The starting design is a 70-residue minibinder with three helices, modelled against a SnoaL-like domain-containing protein from Streptomyces. All structures and binding effects described here come from computation, and none has been measured in a laboratory.

Target sequence: MSDPCVSRSESSYRDVQEAAFRRVCDAMGSHDLDALVSVYTEDVHFVDKTLRWDLHGRDELRDHFGLWFAATSRLGMSALDRVHAAGRAAFLWRTFGTVLSGQRFDVPGTSLFTFTAAGQISHETVQWNLADLPDQAARDMGLRPAAASELFVAPVANGRGTEAARLVERHRARRKGIPEHHQG

Starting binder: MDLRETIKRIAEKFRETAEEQKDSMSPGEAAEFKQNARLFLGVFIAAALLAGDDATEEDDQELLELLPEI

Structure prediction before any mutation:
Amino acid sequence: MSDPCVSRSESSYRDVQEAAFRRVCDAMGSHDLDALVSVYTEDVHFVDKTLRWDLHGRDELRDHFGLWFAATSRLGMSALDRVHAAGRAAFLWRTFGTVLSGQRFDVPGTSLFTFTAAGQISHETVQWNLADLPDQAARDMGLRPAAASELFVAPVANGRGTEAARLVERHRARRKGIPEHHQG
Amino acid sequence: MDLRETIKRIAEKFRETAEEQKDSMSPGEAAEFKQNARLFLGVFIAAALLAGDDATEEDDQELLELLPEI
């Protein structure tokens, strides 16, 4: 379906919003925290509804993204879909990467953005399904779903996760090429 | 900032969030929040335990003890 009613103004804000999202993605891929927060206004309001975190200003945003940067050797984000409007956009995205221990993840999410006239992000609301992380990490380690529950949930349920500690030690041995007959 | 210090800061932020929002959450919302916080932390704790080539048992236990504090 063509869109003959697209104005030069609408085309302009679409290009600006796409550029802003691309700058976020590029900064995440290069682990460049300064570049990342520069896409946002100094007084940005960032809401993660999944974690119930309500962040104000670049300093708190820097702490937030800094957690992801510190925990990953690779991190990226790309758009799956989007809807643009004047001063606002919704993006369906995926955030993907590798945690420092070698486990891979690829989780979808959504963001609702508000932009200034200058094209900086002044507000972002994020929502995503947190359960996707442990499910994917377990599959990447070759664990069955029950073992994944033990690795990521059992420490909470059982108080210390003795079984989780054993699974971690077996995984460490496999990554280093140590035969599993040395299990303890 | 290294991964283990990052995990401690994540845990602290969840504890602060729980305290800040305790009067605005229903029992069901509070349970969901606690589960989400523990799942989120659990992924990074597991990653740290799996990657910790120089970590001691005490280092690992320190991270695991963060989960009940949520």

The binder's first helix lies along the target's Arg52, Trp53, Leu67 and Ala71. Its second helix crosses a largely nonpolar surface that includes the target's Leu51, Trp68, Leu130, Leu133 and Phe152, then ends near the target's His171 and Arg172. From the third helix, binder Asp60 forms a salt bridge with that arginine. Each step mutates the reference, meaning the best binder so far, and is compared with it.

What happens with valine in place of Phe14 and alanine in place of Gln21, both in the first helix? The pair is predicted to destabilize the complex. Phe14 touches the target's Leu51 and Trp53, while the shorter valine reaches only Trp53. Alanine cannot make the hydrogen bonds that Gln21 forms with the target's Arg52. Either loss could matter, and the starting design remains the reference.

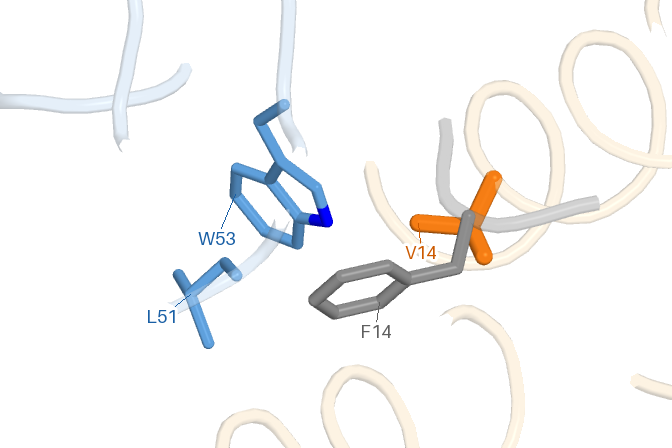
Valine in place of Phe14 beside the target's Leu51 and Trp53, with the old side chain gray, the new one orange and target residues blue. Only one of the repeated predictions is pictured each time, with dashes for its possible hydrogen bonds; the text counts only contacts that most of the models share.

How does leucine in place of Lys13 fare on its own? It is computed to be unfavorable and is dropped. Both side chains rest against the target's Trp53, but binder Thr17 loses its contact with that ring. Lysine's long, flexible chain may suit this spot better than a branched one, though the contacts offer only a partial explanation.

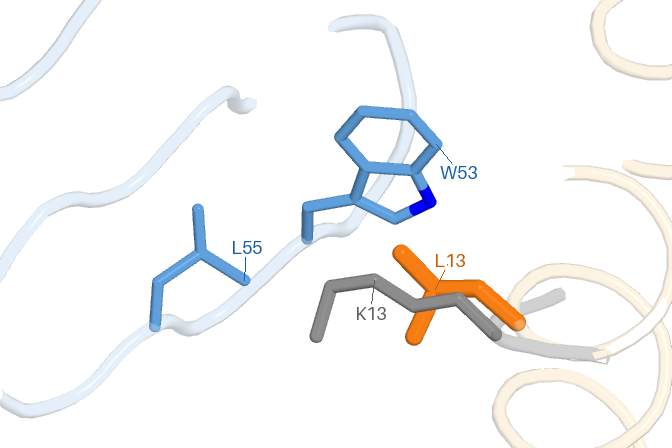
Leucine in place of Lys13, with the target's Trp53 and Leu55.

What about tyrosine in place of Ala47, in the second helix? This mutation is predicted to stabilize the complex, and it joins the reference. Alanine touches only the target's Val99. Tyrosine keeps that contact, extends to the target's Gln103 and Ala137, and hydrogen-bonds to its Asp140. A ring with a polar tip seems to fill space that alanine leaves empty among these mixed neighbors.

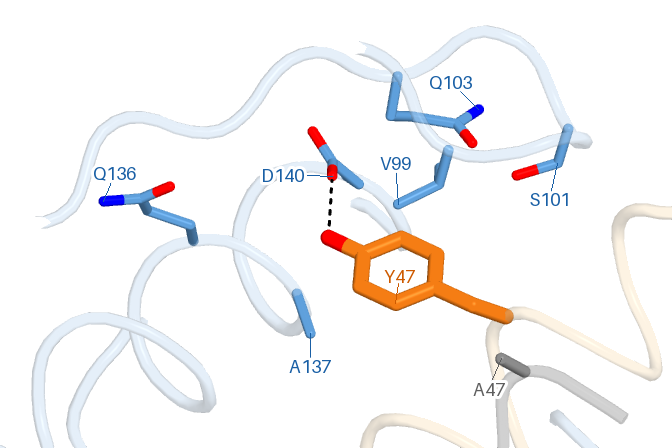
Tyrosine in place of Ala47, with the target's Val99, Gln103, Ala137 and Asp140.

At the end of that helix, what comes of isoleucine in place of Leu49 and glutamate in place of Leu50? The result is computed to be favorable, so both are carried forward. Ile49 touches the target's Val168 and makes a backbone hydrogen bond to its Arg172. Leu50 lies against the target's Met141 and His171, whereas glutamate hydrogen-bonds to the target's Ser101, Gln103 and His171 and forms a salt bridge with its Arg175. An acid is a plausible fit for this polar edge, despite the target's nearby Asp140, but the step cannot divide the credit.

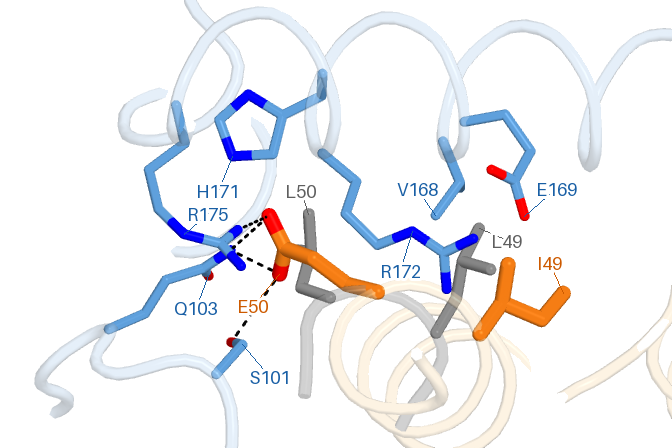
Glutamate in place of Leu50 and isoleucine in place of Leu49, with the target's Gln103, Val168, His171, Arg172 and Arg175.

What is the effect of tyrosine in place of Phe14 and tryptophan in place of Phe44? Together they are predicted to destabilize the complex, and neither is kept. Tyr14 loses the target's Leu51 and only grazes its Trp53. Trp44 still meets the target's Leu67 and Ala71 but trades Trp68 for Ala70. The whole binder shifts, suggesting that at least one enlarged ring does not fit the original arrangement.

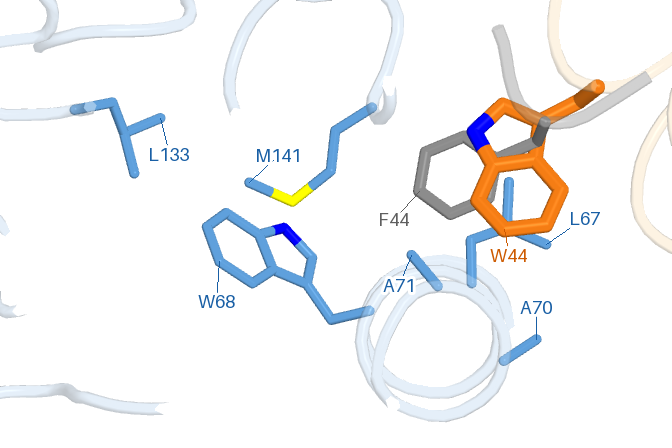
Tryptophan in place of Phe44, with the target's Leu67, Trp68, Ala70 and Ala71.

And asparagine in place of Ile10, with leucine in place of Phe44? The computed effect is strongly unfavorable, leaving the reference as it is. Asparagine keeps isoleucine's neighbors, the target's Trp53 and Leu67, but sets a polar amide against their nonpolar surfaces. Leu44 retains the target's Leu67 while losing Trp68 and Ala71. Both mutations plausibly erode the hydrophobic packing.

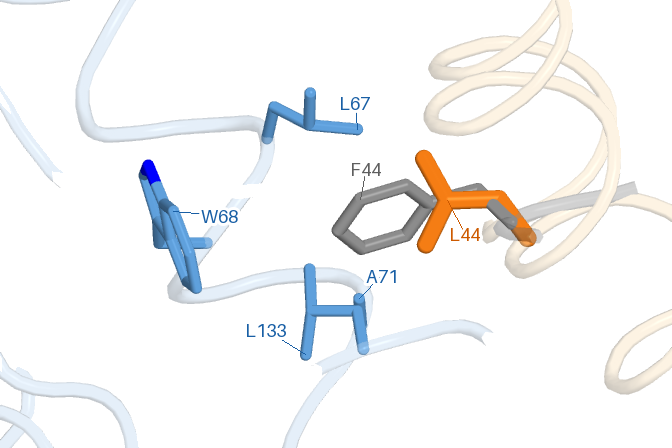
Leucine in place of Phe44, with the target's Leu67, Trp68 and Ala71.

How does the binder respond to alanine in place of Tyr47 and tyrosine in place of Leu64? The pair is predicted to destabilize the complex greatly and is discarded. In the current model Tyr47 rests on the target's Val99 and Ala137, while alanine only brushes its surroundings. In the third helix, Tyr64 adds the target's Ala164 to leucine's contacts with Gly161 and Ala165. Removing Tyr47 undoes an earlier gain and is the natural suspect, although Tyr64 may contribute.

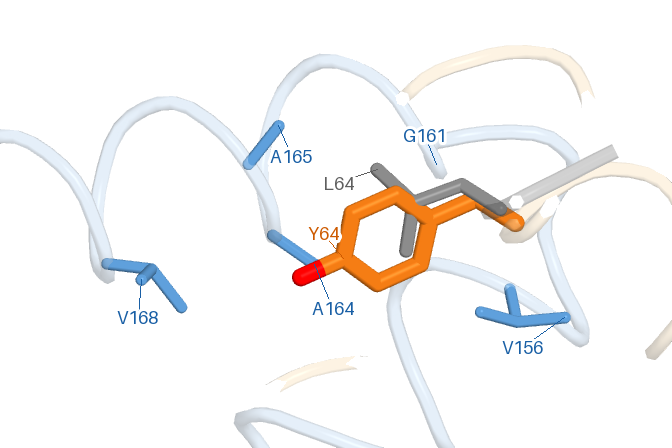
Tyrosine in place of Leu64, with the target's Gly161, Ala164 and Ala165.

What follows from histidine in place of Phe40 and serine in place of Pro68, near the binder's tail? This step is computed to be highly unfavorable and is not adopted. Phe40 sits among the target's Leu51, Leu67, Trp128, Leu130 and Leu133. With histidine, the binder moves, and the residue instead hydrogen-bonds to the backbone at the target's Met141 and Gly142. Serine also gives up proline's contact with the target's Val156. A polar ring is probably a poor match for so oily a pocket, though it is not tested alone.

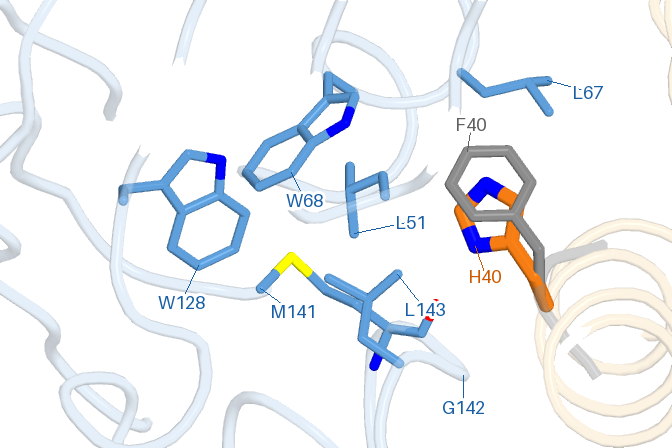
Histidine in place of Phe40, with the target's Leu51, Leu67, Trp128, Met141 and Gly142.

Where do tyrosine in place of Lys13 and arginine in place of Tyr47 lead? They are predicted to destabilize the complex severely, and the reference stands. Beforehand, Lys13 touches the target's Trp53 and Asp63, and Tyr47 its Val99 and Ala137. The mutant cannot be placed on the target with confidence, so there are no reliable new contacts to explain the result.

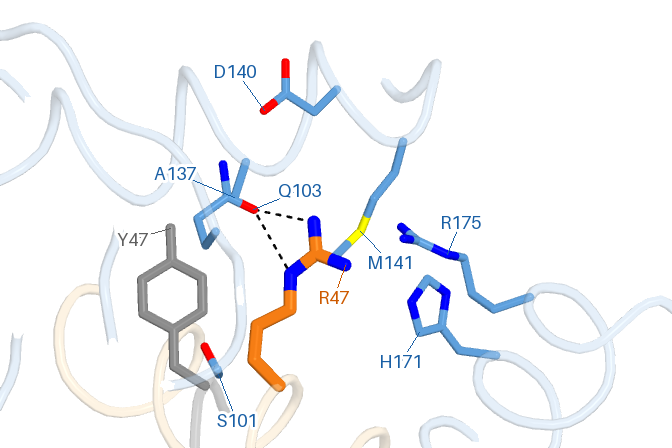
Arginine in place of Tyr47, with the target's Gln103, Ala137 and Asp140.

What do valine in place of Thr6 and methionine in place of Leu39 do? They are computed to be favorable, and the double mutant becomes the reference. Thr6 touches the target's Leu67, while valine settles against its Ala70 and Ala71. Swapping a hydroxyl for a methyl group may suit those small nonpolar residues. Met39 keeps leucine's contacts with the target's Leu130 and Pro134 but loses Val153, so the contacts reveal no clear advantage there. The gain belongs to the pair.

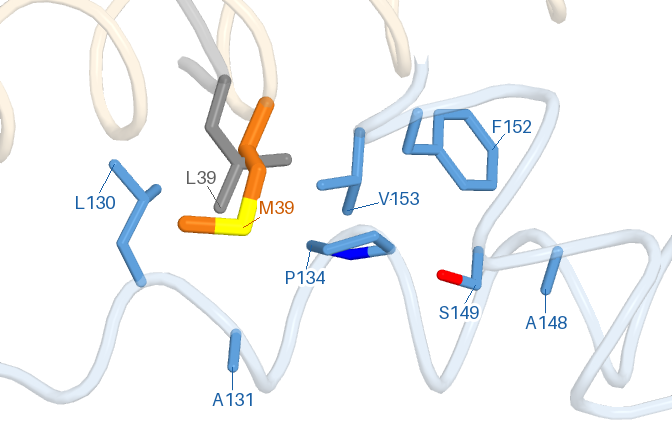
Methionine in place of Leu39, with the target's Leu130, Pro134 and Val153.

What happens with leucine in place of Phe14 and alanine in place of Tyr47? The prediction is a large destabilization, and both are set aside. Like valine before it, Leu14 keeps the target's Trp53 but misses Leu51. Tyr47 now lies against the target's Gln103 and Ala137, with a backbone hydrogen bond to Gln103, and alanine leaves only glancing contacts. Shrinking both rings probably leaves gaps at two separate patches.

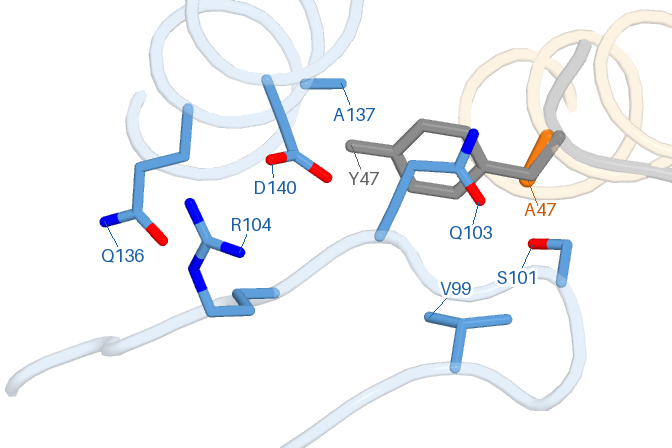
Alanine in place of Tyr47, with the target's Val99, Ser101, Gln103 and Ala137.

How about isoleucine in place of Asn36 and leucine in place of Tyr47? This combination is computed to be unfavorable, so the reference is unchanged. Ile36 keeps the target's Leu130 and gains Leu51, but cannot make asparagine's hydrogen bond to the backbone of the target's Thr50. Leu47 meets the target's Val99 and Gln103, losing Ala137 and the hydrogen bond to Gln103. The new nonpolar contacts apparently do not make up for what is lost.

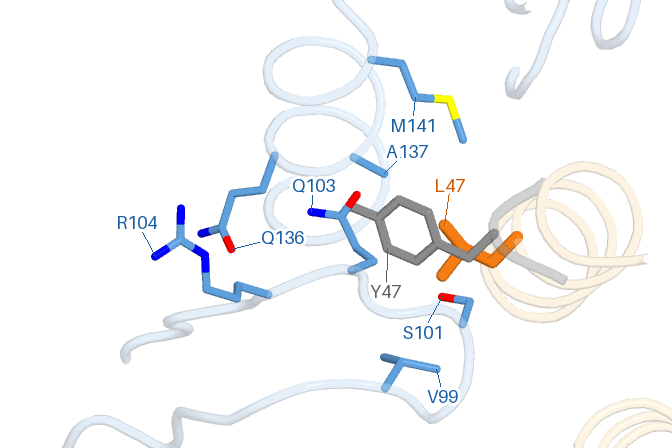
Leucine in place of Tyr47, with the target's Val99, Gln103 and Ala137.

What comes of leucine in place of Met1 and alanine in place of Glu50? Predicted stability stays about the same, and the mutations are not retained. Leu1 gains a contact with the target's Ala70, which methionine only skims. Ala50 loses glutamate's hydrogen bonds to the target's Gln103 and His171 and its salt bridge with Arg175. The effects may cancel, or those polar links may be worth little once competition from water is considered. Either way, the earlier gain cannot simply be assigned to Glu50.

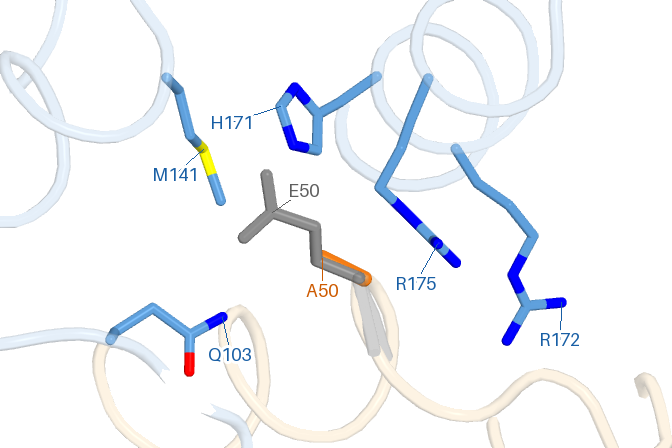
Alanine in place of Glu50, with the target's Gln103, His171 and Arg175.

How do isoleucine in place of Leu3 and phenylalanine in place of Glu29 compare with the reference? They are predicted to destabilize the complex sharply and are dropped. Leu3 spans the target's Ala71 and Val99, whereas isoleucine touches only Ala71. Glu29 is in faint contact with the target's Arg52, and phenylalanine finds no lasting partner. Leaving a hydrophobic ring without a partner may be costly, but these modest changes do not fully explain so large an effect.

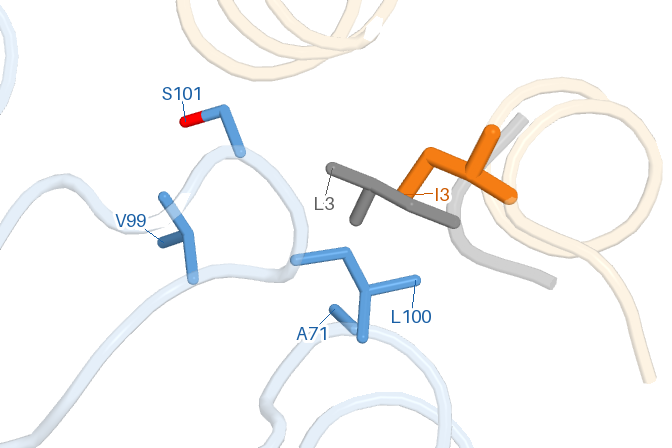
Isoleucine in place of Leu3, with the target's Ala71 and Val99.

What does glutamate in place of Asp59 do in the third helix? It is computed to be essentially neutral, and Asp59 stays. Neither side chain makes a lasting contact with the target, and the charge is the same, so the interface has little reason to respond.

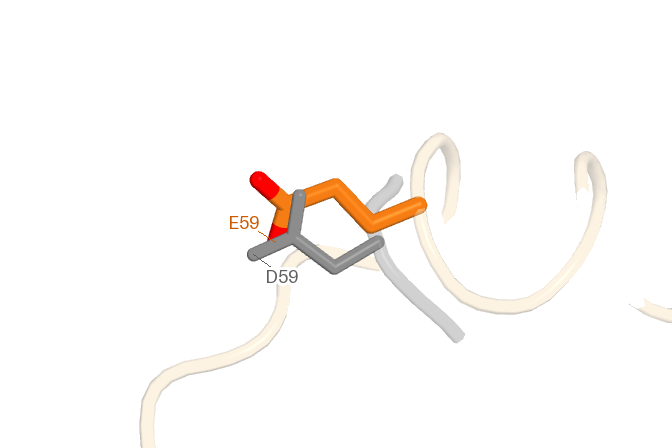
Glutamate in place of Asp59, with no target residue near enough to be drawn.

And serine in place of Asp53, with glutamate in place of Gln61? The prediction shows no appreciable change, so the reference holds. In the loop after the second helix, serine gives up Asp53's salt bridge with the target's Lys176 and just brushes its Arg175. Neither residue at binder position 61 engages the target steadily. The salt bridge seems dispensable, as ion pairs at the rim of an interface often are.

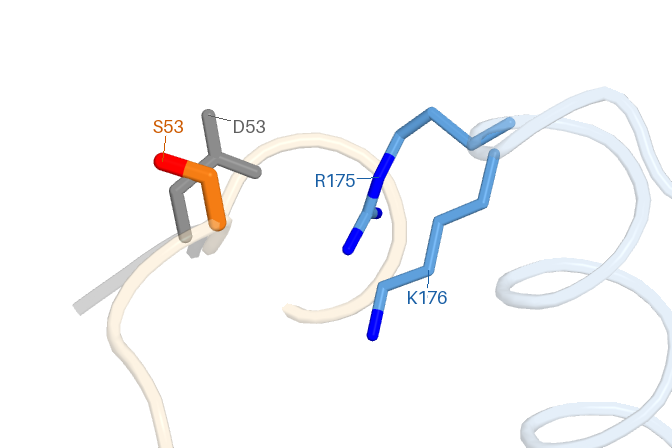
Serine in place of Asp53, with the target's Arg175 and Lys176.

What about glutamate in place of Pro27, at the start of the second helix? Computed stability is much as before, and the proline is kept. Neither residue has a consistent partner on the target, and both are generally comfortable in the first turn of a helix.

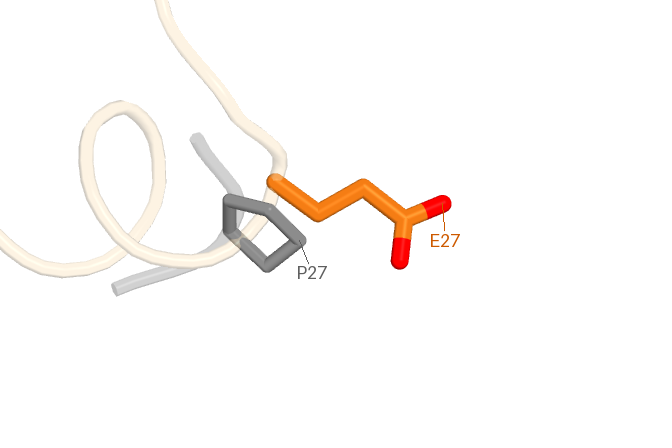
Glutamate in place of Pro27, with no target residue close enough to show.

What is the result of tyrosine in place of Leu3 and tryptophan in place of Tyr47? The pair is predicted to destabilize the complex and is not carried forward. Tyr3 keeps the target's Ala71 but exchanges Val99 for Leu100. Trp47 touches the target's Val99 and hydrogen-bonds to its Gln103, yet loses Ala137, as does binder Val43. Shape may matter more than bulk here, though the two mutations cannot be separated.

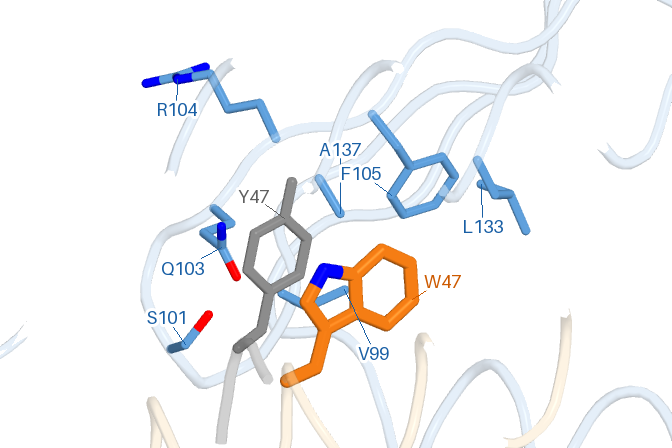
Tryptophan in place of Tyr47, with the target's Val99, Gln103 and Ala137.

The best design overall carries valine in place of Thr6, methionine in place of Leu39, tyrosine in place of Ala47, isoleucine in place of Leu49 and glutamate in place of Leu50. It is predicted to form a far more stable complex than the starting binder, and its interface is modelled with confidence.

Final binder: MDLREVIKRIAEKFRETAEEQKDSMSPGEAAEFKQNARMFLGVFIAYAIEAGDDATEEDDQELLELLPEI

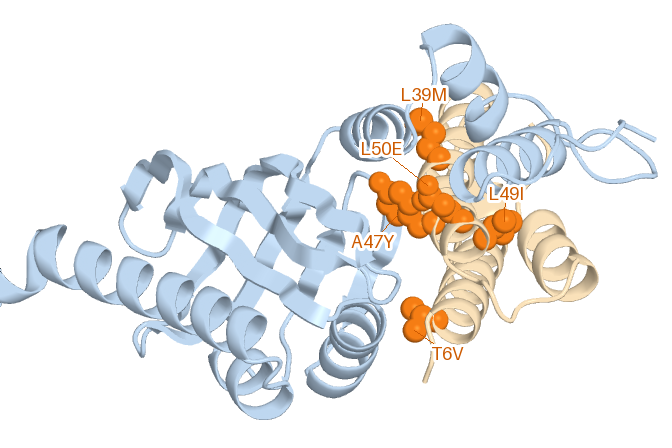
The whole final complex, with the target pale blue, the binder pale orange and the side chains that differ from the start as orange spheres.

For this target, the predictions favor a hydrophobic center with closely fitted rings. Binder Phe40 occupies the pocket lined by the target's Leu51, Trp68, Trp128, Leu130 and Leu133, with binder Met39, Val43 and Phe44 nearby. Binder Phe14 spans the target's Leu51 and Trp53, which none of its replacements manages. The clearest preference is for tyrosine at binder position 47, reaching the target's Gln103 and Ala137: it is the only mutation computed to help on its own.

Along the binder's first helix, the favored designs have nonpolar Leu3, Val6 and Ile10, flexible Lys13 against the target's Trp53, and Gln21 hydrogen-bonding to the target's Arg52. Asn36 supplies another hydrogen bond from the second helix. The binder's Ile49 and Glu50 are favored as a pair, although the salt bridges from Glu50 and Asp53 appear optional, and positions 27, 59 and 61 tolerate the glutamates tried.

The predictions argue against polar side chains at binder positions 10 and 40, leucine at 13, and smaller or larger replacements for the rings at 14, 44 and 47. Most of those warnings come from paired mutations, so they are firmer for the combinations than for any one residue.